The binder covers a surface of the Dictyostelium discoideum protein costars that is made largely of loops, with helices alongside. One loop mixes hydrophobic side chains with charged and polar ones, and a nearby helix offers a phenylalanine.

The target's sequence is: MDVDHEVKELVKFIKKLGTKGADGKYSVKYGVLFNDDDVANFFEALVGTLKAAKKRGIITFQGEILLQRVHDNVDVILLKDE

The starting binder is an antibody Fv: VH: QVQLVQSGAEVKKPGASVKVSCKASGYTFTDYLINWVRQAPGQGLEWMGWILPIEGLTDYAQKVQGRVTMTADTSTSTAYMDLRSLRSDDTAVYYCARELFEGNSAKIDVWGQGTTVTVSS VL: DIVMTQTPLSLSVTPGQPASISCKSSQSLVDGRGRILLYWYLQKPGQPPQLLIYELSNRYSGVPDRFSGSGSGTDFTLKISRVEAEDVGIYYCMQDLNLPPTFGQGTKVEIK

Structure prediction before any mutation:
């Protein structure tokens, strides 16, 4: 699966599953993304897609990596609607 | 090849502390959990906690909470487990083990050779 | 904590014959994605544990296909289709659904 395509779909999932804060940015817990049925069916390696999106400045999250169970409560924040 | 090499055996008295080292090689040390698991003589396996080296984030088993500190030195790719206020029932072989996150799966896959800690009065 | 109960605790097997080890959990091991977070380890004499099966039925890299895992709900089985001399040791099931991860008591497999 093309990483560019995966990142675009990730943005859609963050908006679908997350909430828009007072700052105008969508945010969703990593555990909510990881456990969503549609996300699970779409991404072969969600962590890799999240790292690529952060490197591109499209999303941010606190810390260096998102691991299942470890980071379930870490916010994934949408920075660019792309 | 992925390898975890632990420090040598320790003999301690009750009330003392022990610090076990676990040097990693063959993979990106910072990005994966290091679990600590112990095995008392003739007994099964007991999870003690983990550390995520890149963040210094830890989680400890309730039984050892307050007596254990897990640390990592990313410059030497070495994890440490410091167990304080030792009791005779802390006598065990202590293992470090890498937890691999690959795709959407997680597995504790590579183990150190073990470090025997004997606590006797 | 999730309690893991293994049976039998000891098993003597004739070389080339099948072996089966049971593991029961005190609660379901199904996570939010529908995965079953059940693992099998072998600890050979004088060695650290080694991973055989992850997430119910997936063989870890390098594990022979004579090993298979199966189960549902709270009942799990490790099968060895043809036991070999190198399979001697103590087998542990482990759950990783809830902290702390917990292990069964172990099943010692010996050759007759």

Residues are numbered sequentially along each chain, not by an antibody scheme. Every structure and outcome here reflects a computer model's view of the interface, and none is a laboratory measurement.

What happens with heavy-chain Gly103 to Arg?

Result: The replacement is predicted to be neutral. The glycine, in CDR-H3, only grazes target Glu44 and Ala45, whereas arginine forms a salt bridge and a backbone hydrogen bond with Glu44. Losses elsewhere, including the hydrogen bond from light-chain Arg33 to target Phe34, may offset that gain. The starting antibody remains the working design.

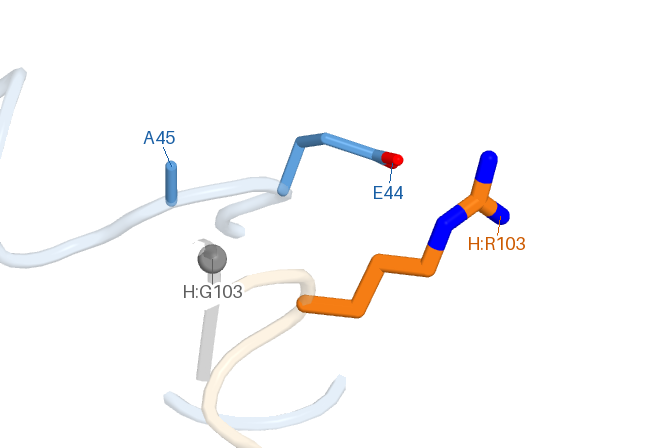
Heavy-chain Gly103 to Arg, with the old residue in gray, the new one in orange, and target Glu44 and Ala45 in blue. Each close-up shows one of several predicted models, with close polar atoms joined by dashes; some don't hold up in repeat predictions, and the text doesn't count them.

How does light-chain Arg33 to Trp fare?

Result: Predicted affinity is lower. This CDR-L1 arginine lies against target Phe34 and Ala40 and hydrogen bonds to the Phe34 backbone. With tryptophan the antibody cannot be placed reliably, perhaps because a rigid ring fits poorly where a flexible, charged chain lies. Arginine stays.

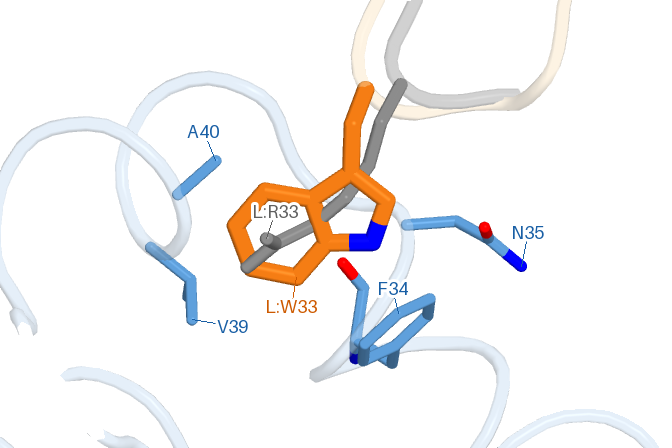
Light-chain Arg33 to Trp beside target Phe34, Asn35, Val39 and Ala40.

What about heavy-chain Leu57 to Lys together with heavy-chain Ser105 to Thr?

Result: Predicted affinity is slightly higher, and both replacements enter the working design. Leu57, in CDR-H2, only brushes target Val70 and His71, while lysine donates a hydrogen bond to the Val70 backbone. Position 105 stays at the fringe of target Gln68. The new bond is a plausible cause, but this design cannot separate the two replacements.

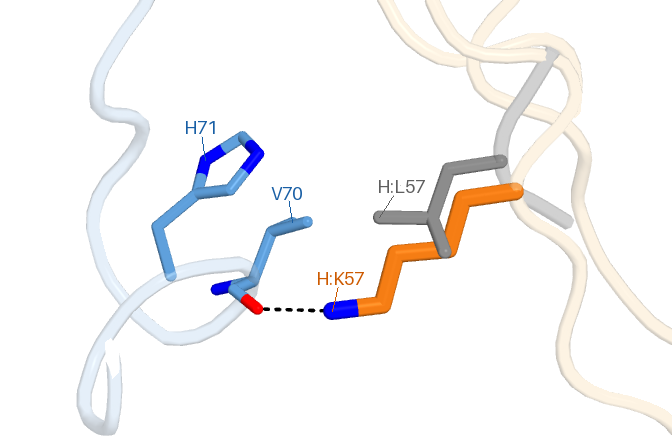
Heavy-chain Leu57 to Lys with target Val70 and His71.

What comes of pairing heavy-chain Ala106 to Glu with light-chain Asp96 to Asn?

Result: The pair is predicted to be deleterious and is dropped. Asp96, in CDR-L3, holds target Arg69 through a salt bridge and a backbone hydrogen bond, and Ala106 sits close to target Gln68 and Arg69. The new design has no dependable placement. Lost charge at 96 or crowding at 106 could be responsible.

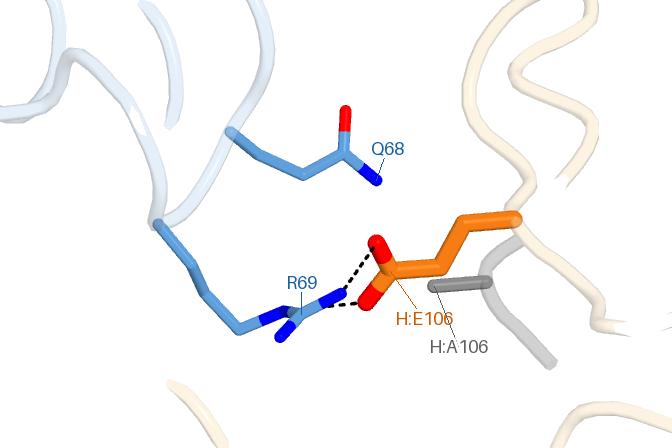
Heavy-chain Ala106 to Glu near target Gln68 and Arg69.

How do heavy-chain Asn104 to Leu and light-chain Arg35 to Thr do together?

Result: Predicted affinity is lower, so neither is kept. Asn104 lightly touches target Phe34, Phe43, Glu44 and Gln68, while Arg35 rests on Phe34 and hydrogen bonds to Gln68. The altered complex is too uncertain to read. Losing either polar group might matter.

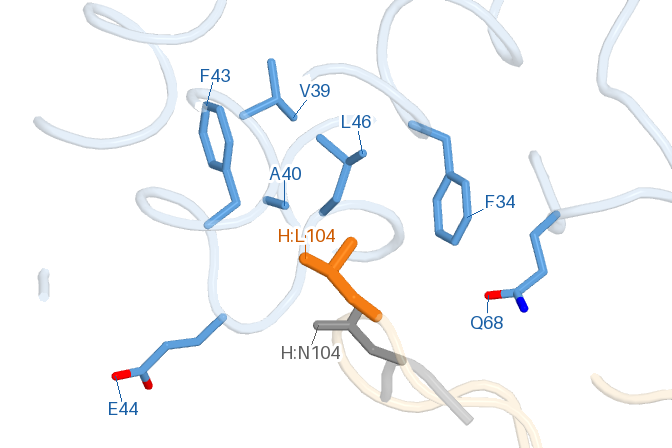
Heavy-chain Asn104 to Leu among target residues including Phe34, Phe43, Glu44 and Gln68.

What does heavy-chain Gly103 to Arg do in the current working design?

Result: Predicted affinity is essentially unchanged. Glycine here just reaches target Gln68, and arginine again forms a salt bridge with target Glu44. Such a charge pair may repay little more than the cost of shedding water and fixing a long side chain in place. Glycine is retained.

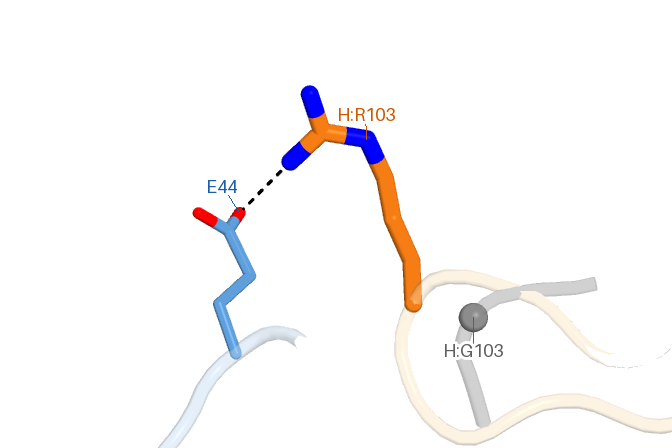
Heavy-chain Gly103 to Arg with target Glu44.

What is the effect of light-chain Arg35 to Lys?

Result: Predicted affinity is much higher, and lysine joins the working design. Arginine's contacts with target Phe34 and Gln68 disappear, and lysine makes no lasting ones of its own. Elsewhere, heavy-chain Leu33 meets target Leu67, and heavy-chain Leu52 and Ile54 settle on target Ile65 as heavy-chain Asp31 leaves it. The smaller cation may let the antibody seat better on this hydrophobic loop, an indirect explanation at best.

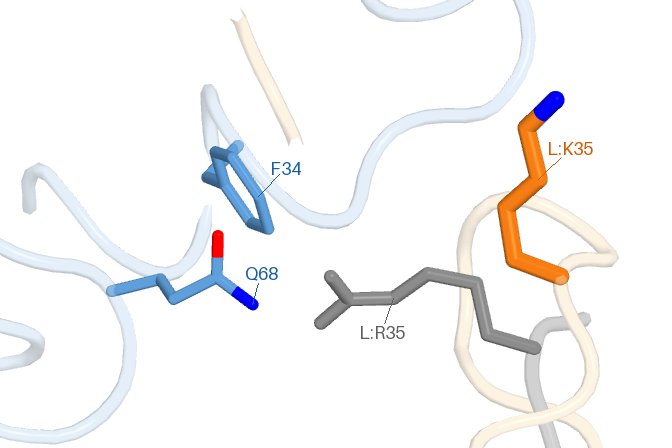
Light-chain Arg35 to Lys with target Phe34 and Gln68.

How does the design respond to light-chain Pro100 to Arg?

Result: The replacement is predicted to be deleterious. Neither residue keeps contact with the target, but heavy-chain Trp50 loses its packing against target Val70, and heavy-chain Glu99 its salt bridge with target Arg69. Proline may help shape CDR-L3, or the added positive charge may disturb the acidic site around Arg69. Proline stays.

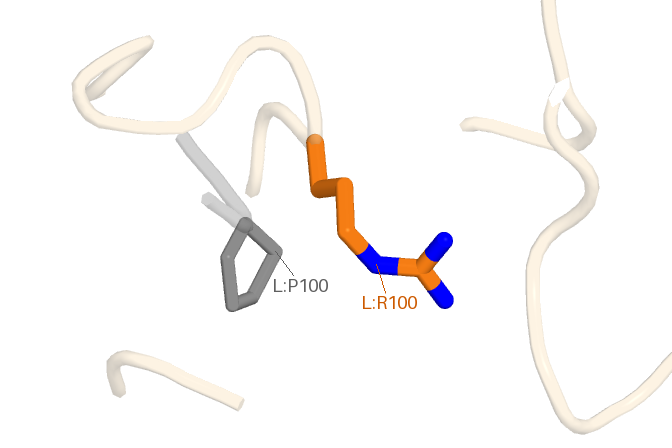
Light-chain Pro100 to Arg, with no target residue near enough to draw.

What follows from heavy-chain Lys57 to Ile?

Result: Predicted affinity is far lower, and lysine is retained. Isoleucine's side chain cannot hydrogen bond to the backbone of target Val70, and it only skims Val70 and His71. Heavy-chain Leu52 and Ile54 also come away from target Ile65, suggesting that lysine helps position CDR-H2.

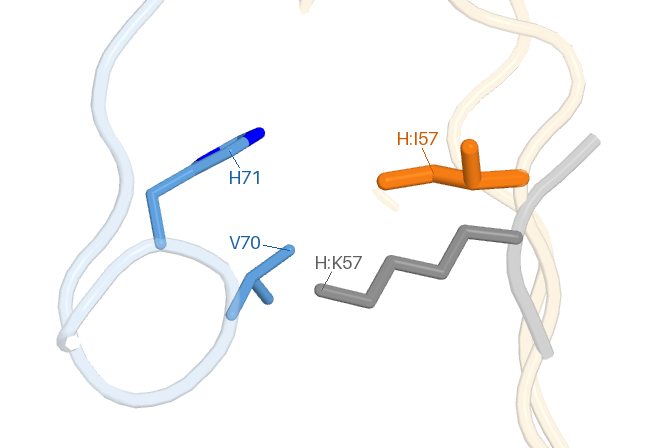
Heavy-chain Lys57 to Ile beside target Val70 and His71.

What if heavy-chain Glu55 to Lys is combined with heavy-chain Ala106 to Tyr?

Result: The combination is predicted to be strongly deleterious and is set aside. In the working design, Glu55 hydrogen bonds to target His71 and Ala106 fits against target Gln68. Afterwards no trustworthy arrangement emerges. The charge reversal, the bulky ring or both could be the cause.

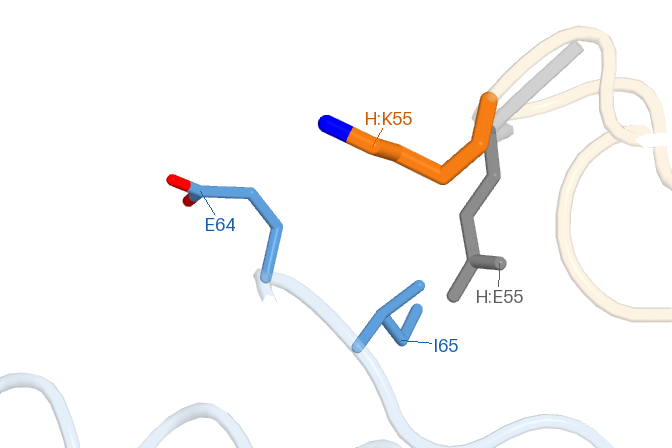
Heavy-chain Glu55 to Lys near target Glu64 and Ile65, with the old binder laid onto the new pose.

How does heavy-chain Asp31 to Glu turn out?

Result: It is predicted to be beneficial and is carried forward. This CDR-H1 residue only grazes target Ile65 and Leu67 in either form, though glutamate also approaches target Lys51. No steady salt bridge appears, so the contacts do not clearly explain the gain.

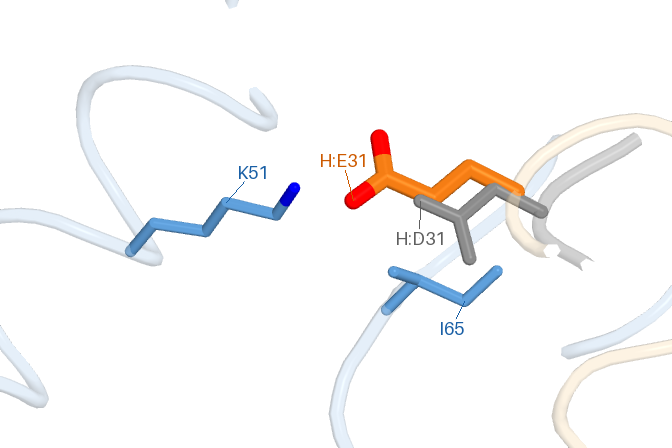
Heavy-chain Asp31 to Glu with target Lys51 and Ile65.

What happens with light-chain Tyr60 to Phe?

Result: Predicted affinity stays about level, and tyrosine remains. Neither ring at this CDR-L2 position engages the target, which may be why the hydroxyl is dispensable. A backbone hydrogen bond from light-chain Gly32 to target Asn35 is lost without evident cost.

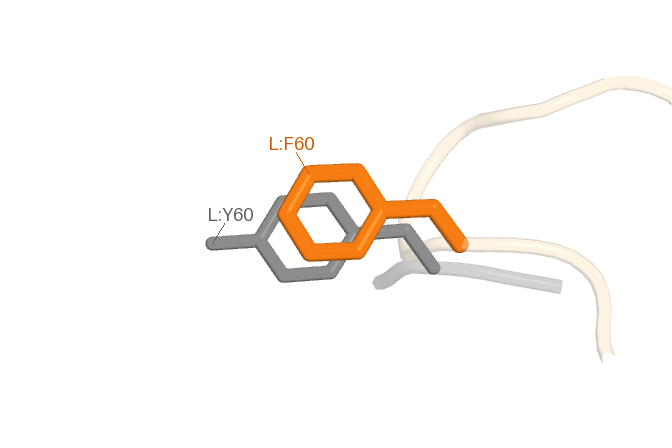
Light-chain Tyr60 to Phe, with no target residue within drawing range.

What about heavy-chain Lys57 to Leu along with heavy-chain Glu99 to Met?

Result: This design has much lower predicted affinity and is discarded. Leucine gives up the hydrogen bond to the backbone of target Val70, and uncharged methionine gives up the salt bridge with target Arg69. Heavy-chain Glu31 gains a salt bridge with target Lys51, which evidently does not compensate. This design alone cannot apportion the loss.

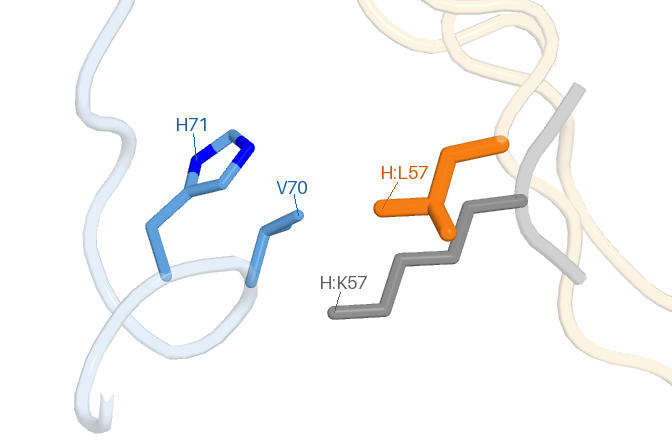
Heavy-chain Lys57 to Leu near target Val70 and His71.

How does light-chain Arg33 to Trp fare in the present working design?

Result: It is predicted to be strongly deleterious. Arginine now lies along target Phe34, Asn35 and Ala40, and tryptophan again leaves the docking uncertain. This helical patch seems to suit the slender, charged arginine better, and it stays.

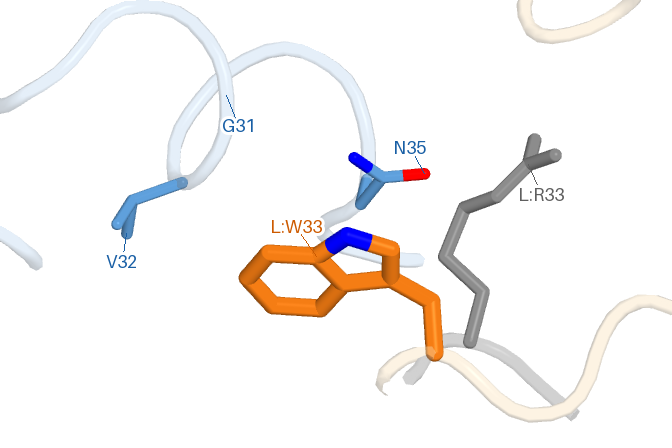
Light-chain Arg33 to Trp near target Gly31, Val32 and Asn35, with the old binder superimposed on the new pose.

What does light-chain Leu37 to Asp do?

Result: The replacement is predicted to be neutral and is not adopted. Leucine makes glancing contact with target Arg69, and aspartate with target Gln68. The new acid forms no salt bridge with Arg69, so this position appears to contribute little directly.

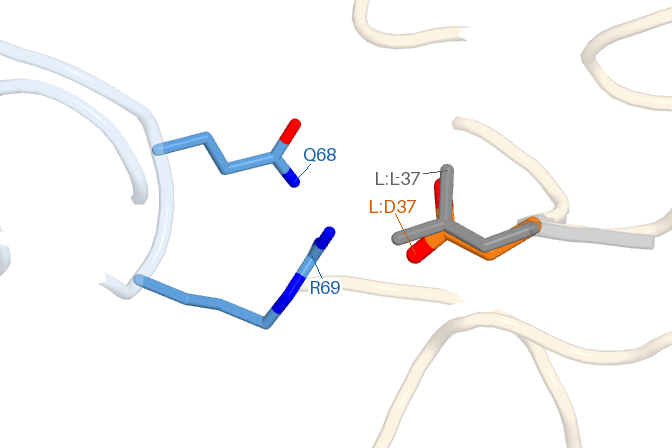
Light-chain Leu37 to Asp beside target Gln68 and Arg69.

What is the effect of heavy-chain Trp50 to Gln?

Result: Predicted affinity hardly moves, and tryptophan is kept. Its ring rests on target Val70, which glutamine scarcely reaches. The heavy-chain Lys57 hydrogen bond and Glu99 salt bridge also vanish. New packing of heavy-chain Glu31 on target Ile65 and heavy-chain Phe101 on target Phe34 may compensate, but the contacts explain this tolerance poorly.

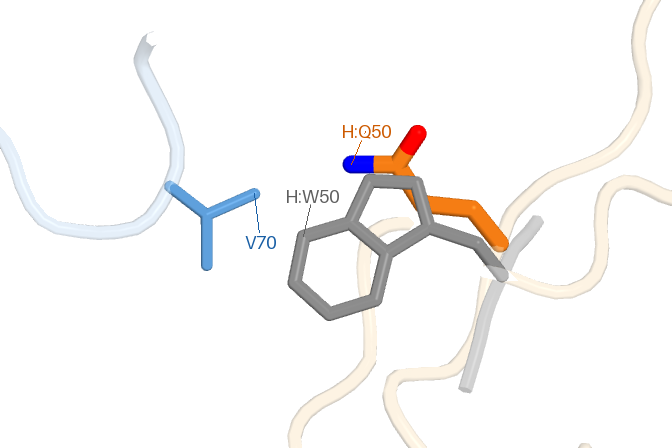
Heavy-chain Trp50 to Gln with target Val70.

What comes of heavy-chain Lys57 to Leu on its own?

Result: Predicted affinity is lower, so lysine stays. As with isoleucine, the hydrogen bond to the backbone of target Val70 goes, and heavy-chain Leu52 and Ile54 lose their hold on target Ile65. Because heavy-chain Thr105 is still present, this design isolates a predicted advantage of lysine over the original leucine.

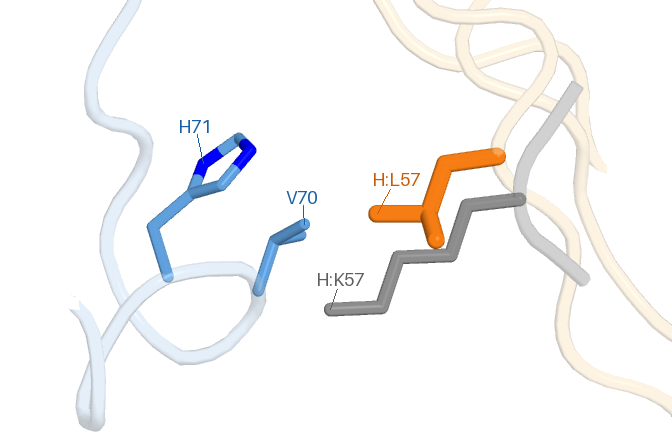
Heavy-chain Lys57 to Leu with target Val70 and His71.

How does the design respond to heavy-chain Leu100 to Ser?

Result: The replacement is predicted to be deleterious and is dropped. Neither residue has a persistent target contact, but heavy-chain Asn104 stops resting on target Phe34. Leucine may support the shape of CDR-H3 in a way that small, polar serine cannot.

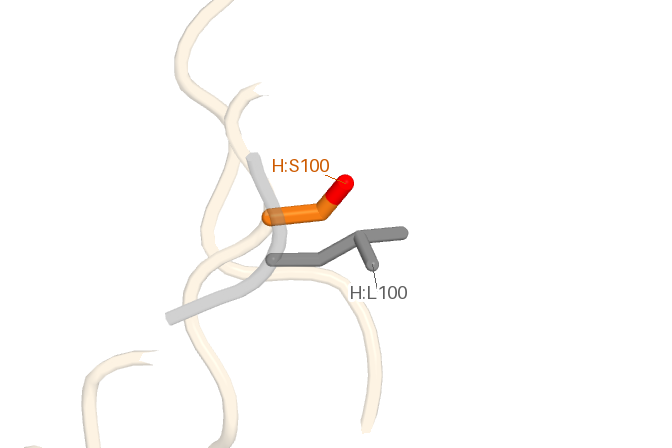
Heavy-chain Leu100 to Ser, with no target residue close enough to show.

What follows from heavy-chain Glu31 to Thr?

Result: Predicted affinity is about the same, and glutamate remains. Threonine sits against target Ile65, which glutamate only brushes, while heavy-chain Leu52 and Ile54 lose their packing there. The exchange may balance out, and it suggests that position 31 does not need a negative charge.

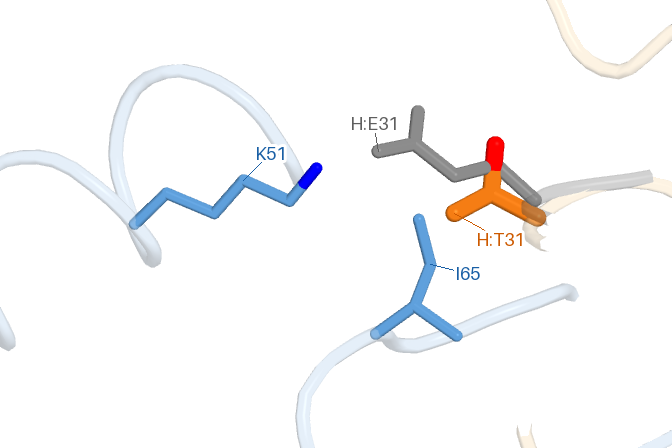
Heavy-chain Glu31 to Thr beside target Lys51 and Ile65.

The best design overall carries heavy-chain Asp31 to Glu, Leu57 to Lys and Ser105 to Thr, plus light-chain Arg35 to Lys. Its predicted affinity is far higher than that of the starting antibody, and its interface is modelled with moderate confidence.

Its sequence is: VH: QVQLVQSGAEVKKPGASVKVSCKASGYTFTEYLINWVRQAPGQGLEWMGWILPIEGKTDYAQKVQGRVTMTADTSTSTAYMDLRSLRSDDTAVYYCARELFEGNTAKIDVWGQGTTVTVSS VL: DIVMTQTPLSLSVTPGQPASISCKSSQSLVDGRGKILLYWYLQKPGQPPQLLIYELSNRYSGVPDRFSGSGSGTDFTLKISRVEAEDVGIYYCMQDLNLPPTFGQGTKVEIK

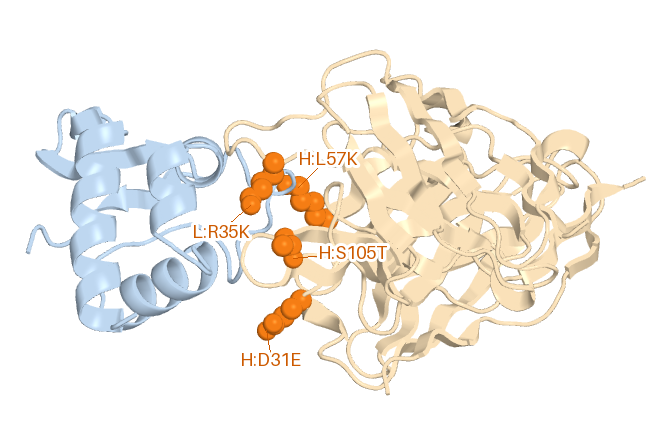
The whole final complex, with the target in pale blue, the binder in pale orange and the side chains that differ from the start as orange spheres.

What does this target want from a binder?

The predictions favor hydrophobic cover for the target loop from Glu64 to His71, with polar partners around it. Heavy-chain Leu33, Leu52, Ile54 and Phe101 between them cover target Ile65, Leu67 and Val70. Heavy-chain Trp50 joins them, although glutamine is tolerated there. The acids at heavy-chain 99 and light-chain 96 pair with target Arg69, and heavy-chain Glu55 hydrogen bonds to target His71. Heavy-chain Asn104 bonds to the target backbone at Phe43, Glu44 and Leu46. Designs replacing these polar residues have lower predicted affinity, though each also carries a second replacement.

The clearest predicted preferences are for lysine at heavy-chain 57, where it reaches the backbone of target Val70, lysine over arginine at light-chain 35, and arginine over tryptophan at light-chain 33. At heavy-chain 31, glutamate is favored over aspartate, and threonine does about as well as glutamate.

The predictions argue against leucine or isoleucine at heavy-chain 57 and, less certainly, against large side chains at heavy-chain 106. They also favor keeping heavy-chain Leu100 and light-chain Pro100, which seem to support the interface indirectly. An added salt bridge to target Glu44 brings no predicted gain, so a new contact is best judged alongside what shifts elsewhere.